The target is a winged helix DNA-binding domain-containing protein from the PVC group.

Target sequence: MQPLDIQQLDTTVHGPVRLGVLAALQVDGPLNFTTLRKRLKVSDGAIGLHLRKLEDTGYIKSSRAFVGRRPQTKYVLTRQGRKAFHAYLDQMQGLLDAVRGRGRQ

Starting nanobody, numbered sequentially along the chain: EVQLVESGGGVVQPGGSLRLSCAASGFSISDAYMYWYRQAAGIERELIASINIEGITNYVDSVKGRFTISRDNSENTMYLQMNSLRAEDTGLYYCAAWEVDPDDNVHQYWGQGTLVTVSS

Backbone model:
């Protein structure tokens, strides 16, 4: 990949909120809606649309869990989502290498 | 069937150390997000440390540099090394797991807790 190859960027991952969701789930594991909203500092409506997009694509999945007797929805990074996120990170590393002249290694 | 069993709690002086263990059975910890929570009297249970499926660890600020989470997949056991203990570290310590199965369904498990008391 000698020039910048933007055609292979995953546009579902390449967005600040969705990228932030995937990163948070990768690092911290399953998280609920409120934790994601607060961490990403977005409105309830905005985070909901982004979570729906990720879920429709198959990159995250909602799961029901309990804290005591209280049901909670937790979002989890699926195997497909983890693969897509890592592929995106590899592509971004390649773009960084190209800009800085290191991708020949 | 599925169990998480904590051990290693006890009474320790300020500045001391303890190592907590969380032995898992009924699932492989290599397929799980693993967590340590603590509950002090009169407050809700708080997450203090985590280790994800890839082995990346995370800590709340109040324990960073003092506590170390680790896992031994061959023993199916997670650990919490607690150094430089303070009175405010007193509480009931729980391990927890979120197992993600091959269909991406999540199963939540909790241990019973082990008590840590830091007092002179």
């Amino acid at each position: 990949m000698q020039p910048l190859d933007i055609q292979q960027l995953d546009t579902t991952v390449h967005g600040p909120v969705r990228l932030g969701v995937l990163a948070a789930l990768q690092v911290d594991g399953p998280l609920n809606f409120t934790t994601l909203r607060k961490r990403l500092k977005v409105s309830d409506g905005a985070i909901g649309l982004h979570l729906r997009k990720l879920e429709d694509t198959g990159y995250i999945k909602s799961s029901r869990a309990f804290v005591g007797r209280r049901p909670q929805t937790k979002y989890v990074l699926t195997r497909q989502g983890r693969k897509a996120f890592h592929a995106y990170l590899d592509q971004m590393q390649g773009l960084l290498d190209a800009v800085r002249g290191r991708g020949r290694q | 069937e599925v169990q998480l069993v904590e051990s290693g709690g006890g009474v320790v002086q300020p500045g001391g150390s303890l190592r907590l263990s969380c032995a898992a059975s009924g699932f492989s910890i290599s397929d799980a997000y693993m967590y340590w929570y603590r509950q002090a009297a009169g407050i809700e249970r708080e997450l203090i440390a985590s280790i994800n499926i890839e082995g990346i660890t995370n800590y709340v600020d109040s324990v960073k540099g003092r506590f170390t989470i680790s896992r031994d997949n061959s023993e199916n056991t997670m650990y919490l090394q607690m150094n430089s203990l303070r009175a405010e570290d007193t509480g009931l310590y729980y391990c927890a797991a979120w197992e993600v199965d091959p269909d991406d369904n999540v199963h939540q498990y909790w241990g019973q807790g082990t008590l840590v008391t830091v007092s002179s």

All structures described here, and every gain, loss or lack of change in binding, are computed rather than measured.

It would seem from the prediction that the first mutation, Asp104Lys in the binder's CDR3, leaves affinity for the target lower. In the starting design, the aspartate rests against target Thr78 and Arg79 and hydrogen-bonds to the backbone of Arg79, where a helix begins. Exposed backbone amides at such a site generally suit a carboxylate better than a positive charge. The variant cannot be placed reliably on the target, so this explanation is an inference, and the starting design remains the incumbent.

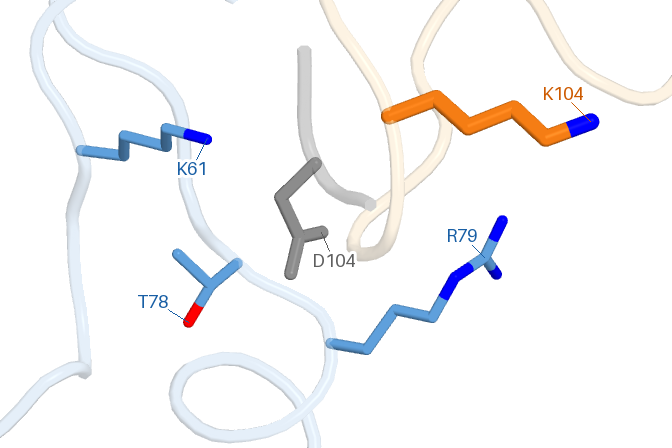
Asp104Lys laid onto the earlier pose, with the old side chain in gray, the new one in orange and target Lys61, Thr78 and Arg79 in blue. In every panel, a dashed line is a polar contact in that particular model; the text follows the consensus of the predictions, so the two can differ.

If we introduce Asp104Leu instead, we see much looser predicted binding. Leucine branches as aspartate does, but its side chain cannot accept a hydrogen bond. No dependable complex emerges, although the result suggests that hydrophobic bulk cannot replace the polar contact.

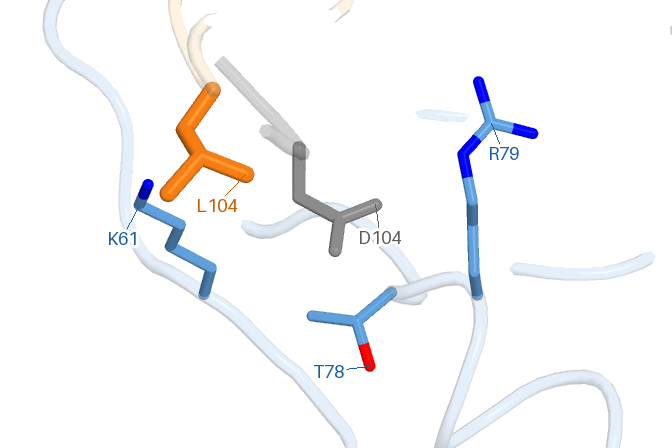
Asp104Leu laid onto the earlier pose, beside target Lys61, Thr78 and Arg79.

The variant combining Glu54His in CDR2 with Trp98Tyr in CDR3 is expected to bind more weakly than the incumbent. Binder Glu54 touches and hydrogen-bonds to target His86, while binder Trp98 lies across target Pro30, Ala65 and Lys74. A smaller ring may cover that patch less well, but the new binding mode is uncertain and neither mutation can be blamed alone.

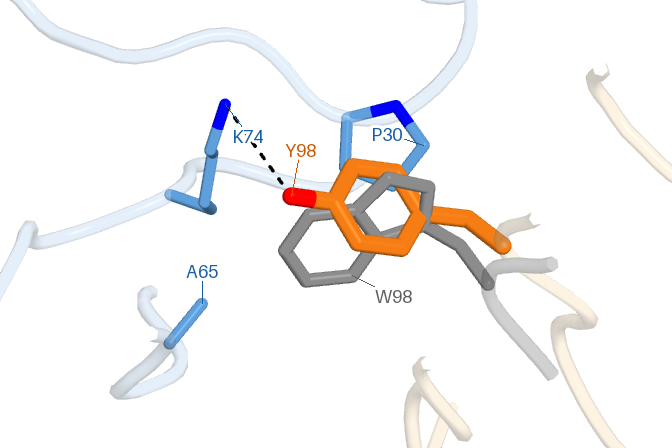
Trp98Tyr with target Pro30, Ala65 and Lys74.

Set against the incumbent, Val106Pro in CDR3 is computed to bind better. The valine sits against target strand residues Ser63 and Val76, whereas the proline leans on target Lys61 and hydrogen-bonds through its backbone to Ser63. Elsewhere, binder Tyr33 gains hydrogen bonds to the backbone of target Leu25 and Gln26, though some contacts lapse, including that of binder Trp98 with target Lys74. Proline may restrain the loop in a shape that fits the strands. This variant becomes the incumbent.

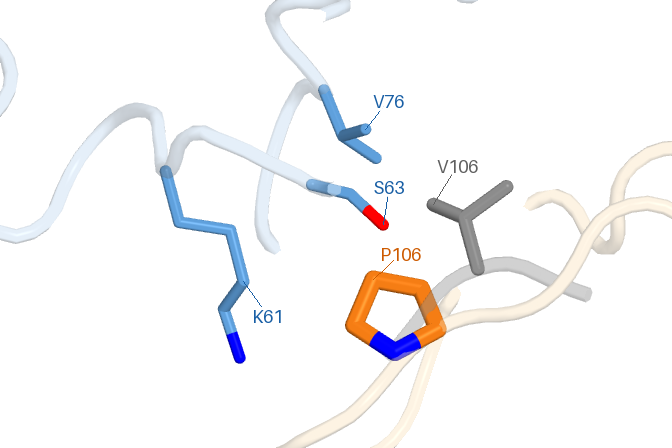
Val106Pro with target Lys61, Ser63 and Val76.

With Tyr33Arg in CDR1 and Asp101Gly in CDR3 in place, predicted binding falls sharply. Besides its hydrogen bonds, the tyrosine lies against target Gln26, Asp28 and Gly29, and the aspartate touches target Arg79 and forms a salt bridge with target Arg82. The step thus removes both a fitted ring and a complementary charge. Their effects cannot be separated, and the variant has no trustworthy placement.

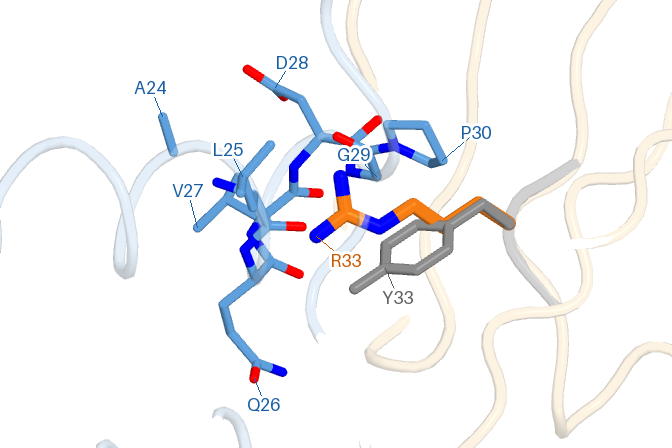
Tyr33Arg laid onto the earlier pose, along target Ala24 through Pro30.

It would seem that Gln108His in CDR3 leaves modelled affinity far lower. The glutamine only grazes target Ala65 and Phe66, and the histidine settles against Ala65, so the local contacts do not explain the drop. Losses elsewhere may contribute: binder Tyr33 no longer rests on target Gln26, binder Arg45 leaves target Val67, and binder Asp101 loses its salt bridge to target Arg82.

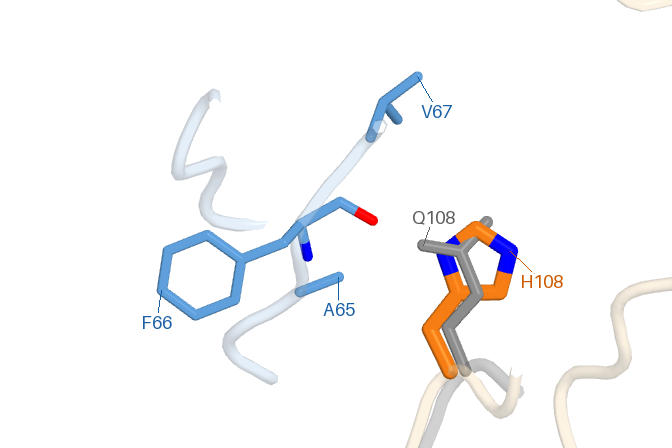
Gln108His with target Ala65, Phe66 and Val67.

If we introduce Tyr35His in CDR1, the prediction is looser binding. Both side chains hydrogen-bond to the backbone of target Asp28. However, despite some new contacts elsewhere, binder Tyr33 loses its bonds to the backbone of target Leu25 and Gln26. The shorter histidine perhaps keeps its own bond by shifting the binder at its neighbour's expense.

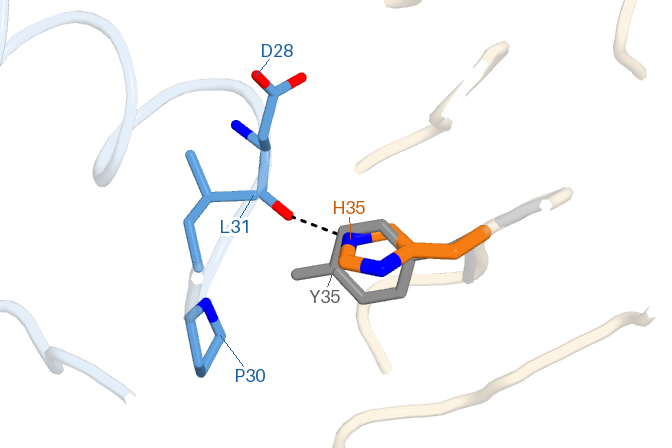
Tyr35His with target Asp28, Pro30 and Leu31, the old binder laid onto the new pose.

The Pro102Glu variant, altered in CDR3, is predicted to bind more strongly than the incumbent. The proline rests on target Val76, while the glutamate merely brushes target Arg79, so direct contact explains little. The benefit may come from negative charge near a basic helix, or from rearrangement: target Arg82 trades binder Asp101 for binder Glu54 as its salt-bridge partner, and binder Tyr33 and Trp98 regain target Pro30 and Lys74, respectively. The mutation is carried forward with Val106Pro.

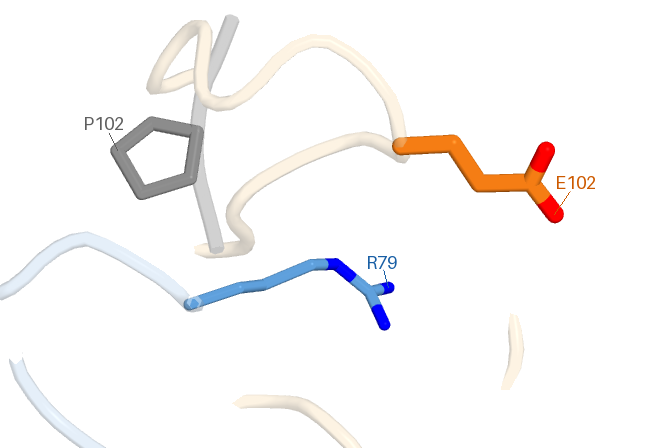
Pro102Glu with target Arg79, the old binder laid onto the new pose.

Compared with this new incumbent, Glu54Asp together with Asp101Tyr is computed to be far worse. Shortened to aspartate, binder residue 54 loses its salt bridge to target Arg82 and only skims target Gln26. The tyrosine scarcely reaches target Arg79, which loses its hydrogen bonds to the binder backbone at positions 100 and 101. A loosened hold on this helix is a plausible cause, although the step isolates neither mutation.

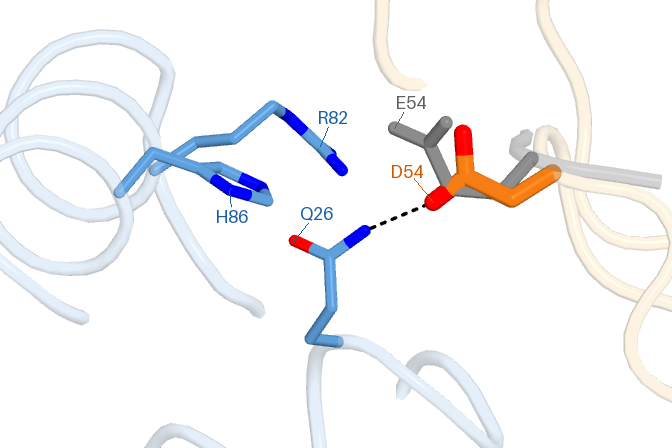
Glu54Asp with target Gln26, Arg82 and His86.

With Asp104Asn in place, modelled binding falls. Asparagine preserves the backbone hydrogen bond to target Lys61 and the contact with target Thr78, but no longer rests on target Arg79 or bonds to the backbone of Arg79 and Gln80. Because the two side chains are nearly the same size, the comparison points to the carboxylate as the feature this helix end prefers.

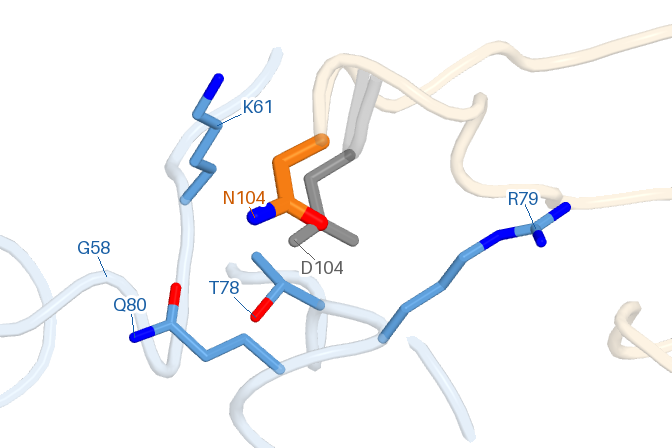
Asp104Asn with target Lys61, Thr78, Arg79 and Gln80.

It would seem that Tyr33Pro leaves predicted affinity much lower. The tyrosine spans target Gln26, Asp28, Gly29 and Pro30 and bonds to the backbone of target Leu25 and Gln26. Proline has neither the reach nor the hydroxyl, and may also distort CDR1, though no reliable complex is available to show this.

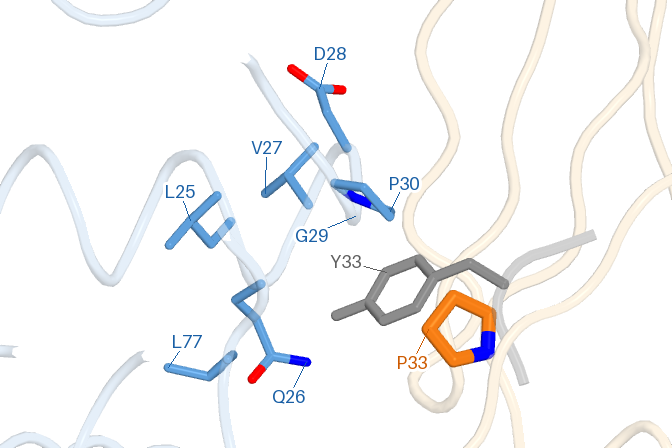
Tyr33Pro with target Leu25 through Pro30 and Leu77.

If we introduce Glu54Leu, we can expect roughly steady binding. The salt bridge to target Arg82 gives way to a glancing contact with target Gln26. That ion pair may be worth little, as is common where water competes for both charges. The incumbent is retained.

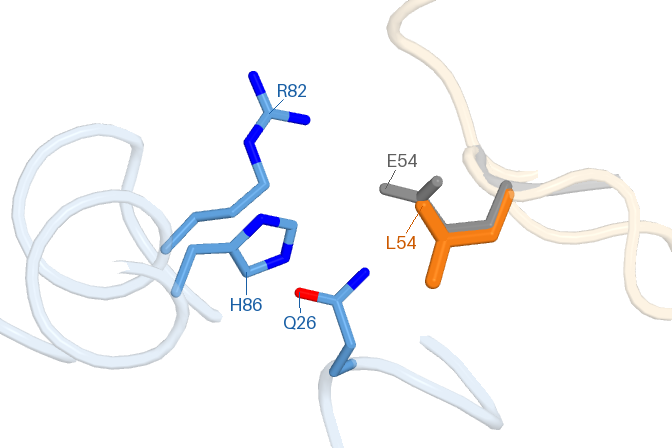
Glu54Leu with target Gln26, Arg82 and His86.

The Val100Glu variant, in CDR3, is predicted to bind far more weakly than the incumbent. The valine lies against target Arg79 and bonds to it through the backbone, while the glutamate pairs with target Arg82 instead. Binder Glu54 loses that partner, and binder Tyr33 loses its hold on target Leu25 and Pro30. The new salt bridge apparently cannot repay the disturbed packing and hydrogen bonds.

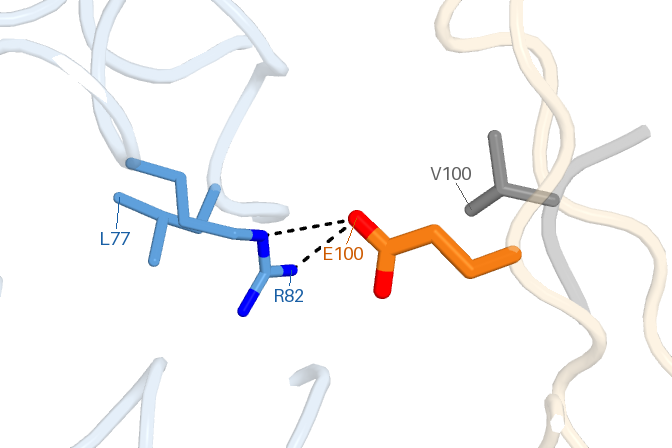
Val100Glu with target Leu77 and Arg82, the old binder laid onto the new pose.

Against the incumbent, Glu54Gly is computed to be about equivalent, and it is not adopted. Glycine gives up the salt bridge to target Arg82 and makes no lasting contact of its own. Together with the leucine result, this suggests that the side chain is dispensable here.

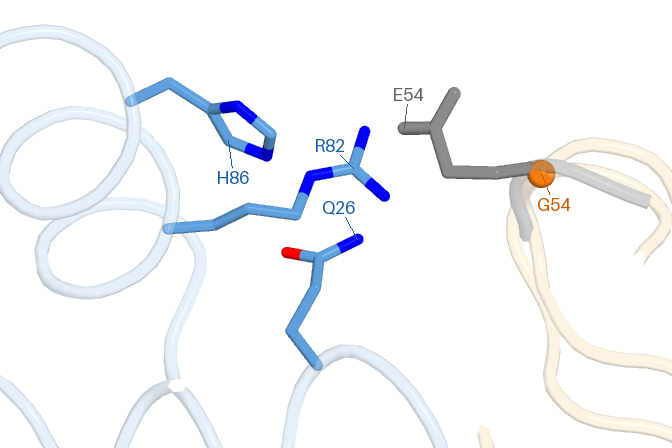
Glu54Gly with target Gln26, Arg82 and His86.

With Asp104Pro in place, predicted binding falls steeply. The backbone hydrogen bond to target Lys61 survives, but the contacts with target Thr78, Arg79 and Gln80 disappear, and binder Val100 also loses its bond to Arg79. As with lysine, leucine and asparagine, the likely problem is the missing carboxylate, for which new contacts elsewhere do not compensate.

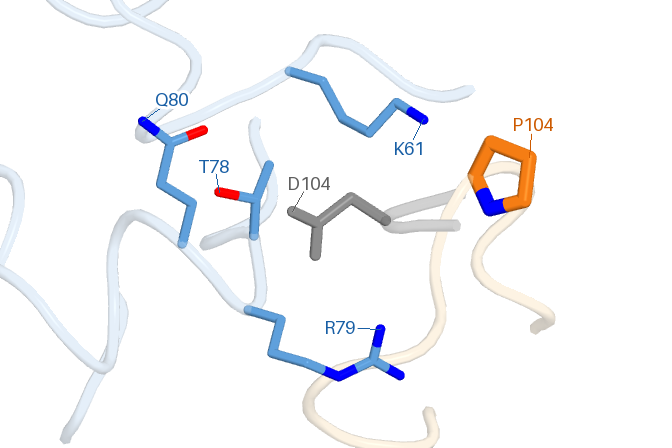
Asp104Pro with target Lys61, Thr78, Arg79 and Gln80.

It would seem that Asn58Lys in CDR2, combined with Glu99Tyr in CDR3, leaves predicted affinity higher. Where the asparagine hardly meets target Asp28, the lysine forms a salt bridge with it, albeit close to the like charge of target Arg39. The glutamate has no persistent target contact, whereas the tyrosine hydrogen-bonds to target Arg79. Either new interaction could account for the gain, and both mutations are kept.

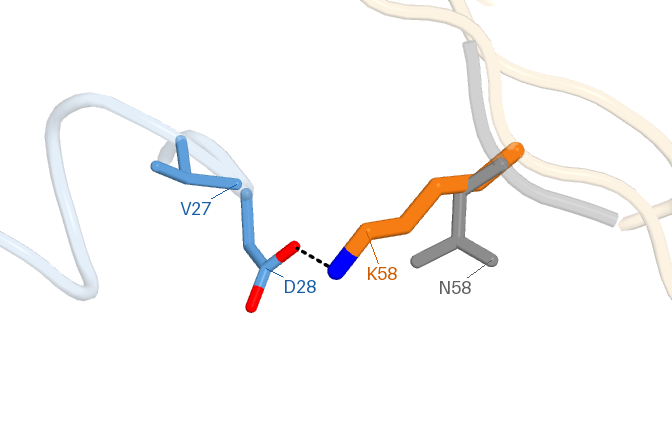
Asn58Lys with target Val27 and Asp28.

The best design overall carries Asn58Lys, Glu99Tyr, Pro102Glu and Val106Pro. It is predicted to bind far better than the starting nanobody, and its interface is modelled with confidence.

Final sequence: EVQLVESGGGVVQPGGSLRLSCAASGFSISDAYMYWYRQAAGIERELIASINIEGITKYVDSVKGRFTISRDNSENTMYLQMNSLRAEDTGLYYCAAWYVDEDDNPHQYWGQGTLVTVSS

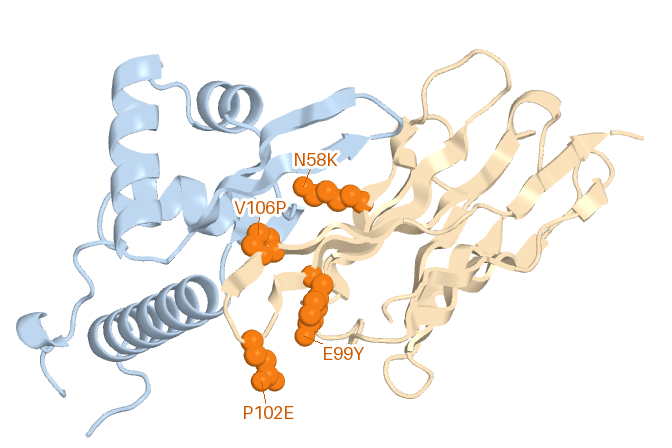
The final complex, with the target in pale blue, the binder in pale orange and the side chains that differ from the start as orange spheres.

The predictions favor a binder with aspartate at position 104, meeting the backbone of target Arg79 and Gln80, and tyrosine at 33, lying along target Leu25 to Pro30. They also favor keeping binder Tyr35, Val100 and Gln108, each tested against only one alternative, and placing proline at 106 against the target strands and glutamate at 102 near target Arg79. Binder Lys58 and Tyr99 are supported as a pair. Binder Trp98 covers a broad patch, although its contribution is never isolated, while position 54 tolerates leucine or glycine.

The changes to avoid, on these predictions, are removing the carboxylate at binder position 104 or the aromatic ring at 33, and putting histidine at 35 or 108. Added negative charge near the target's arginines is favored at 102 but not at 100, where the new salt bridge comes at the cost of existing packing and backbone hydrogen bonds.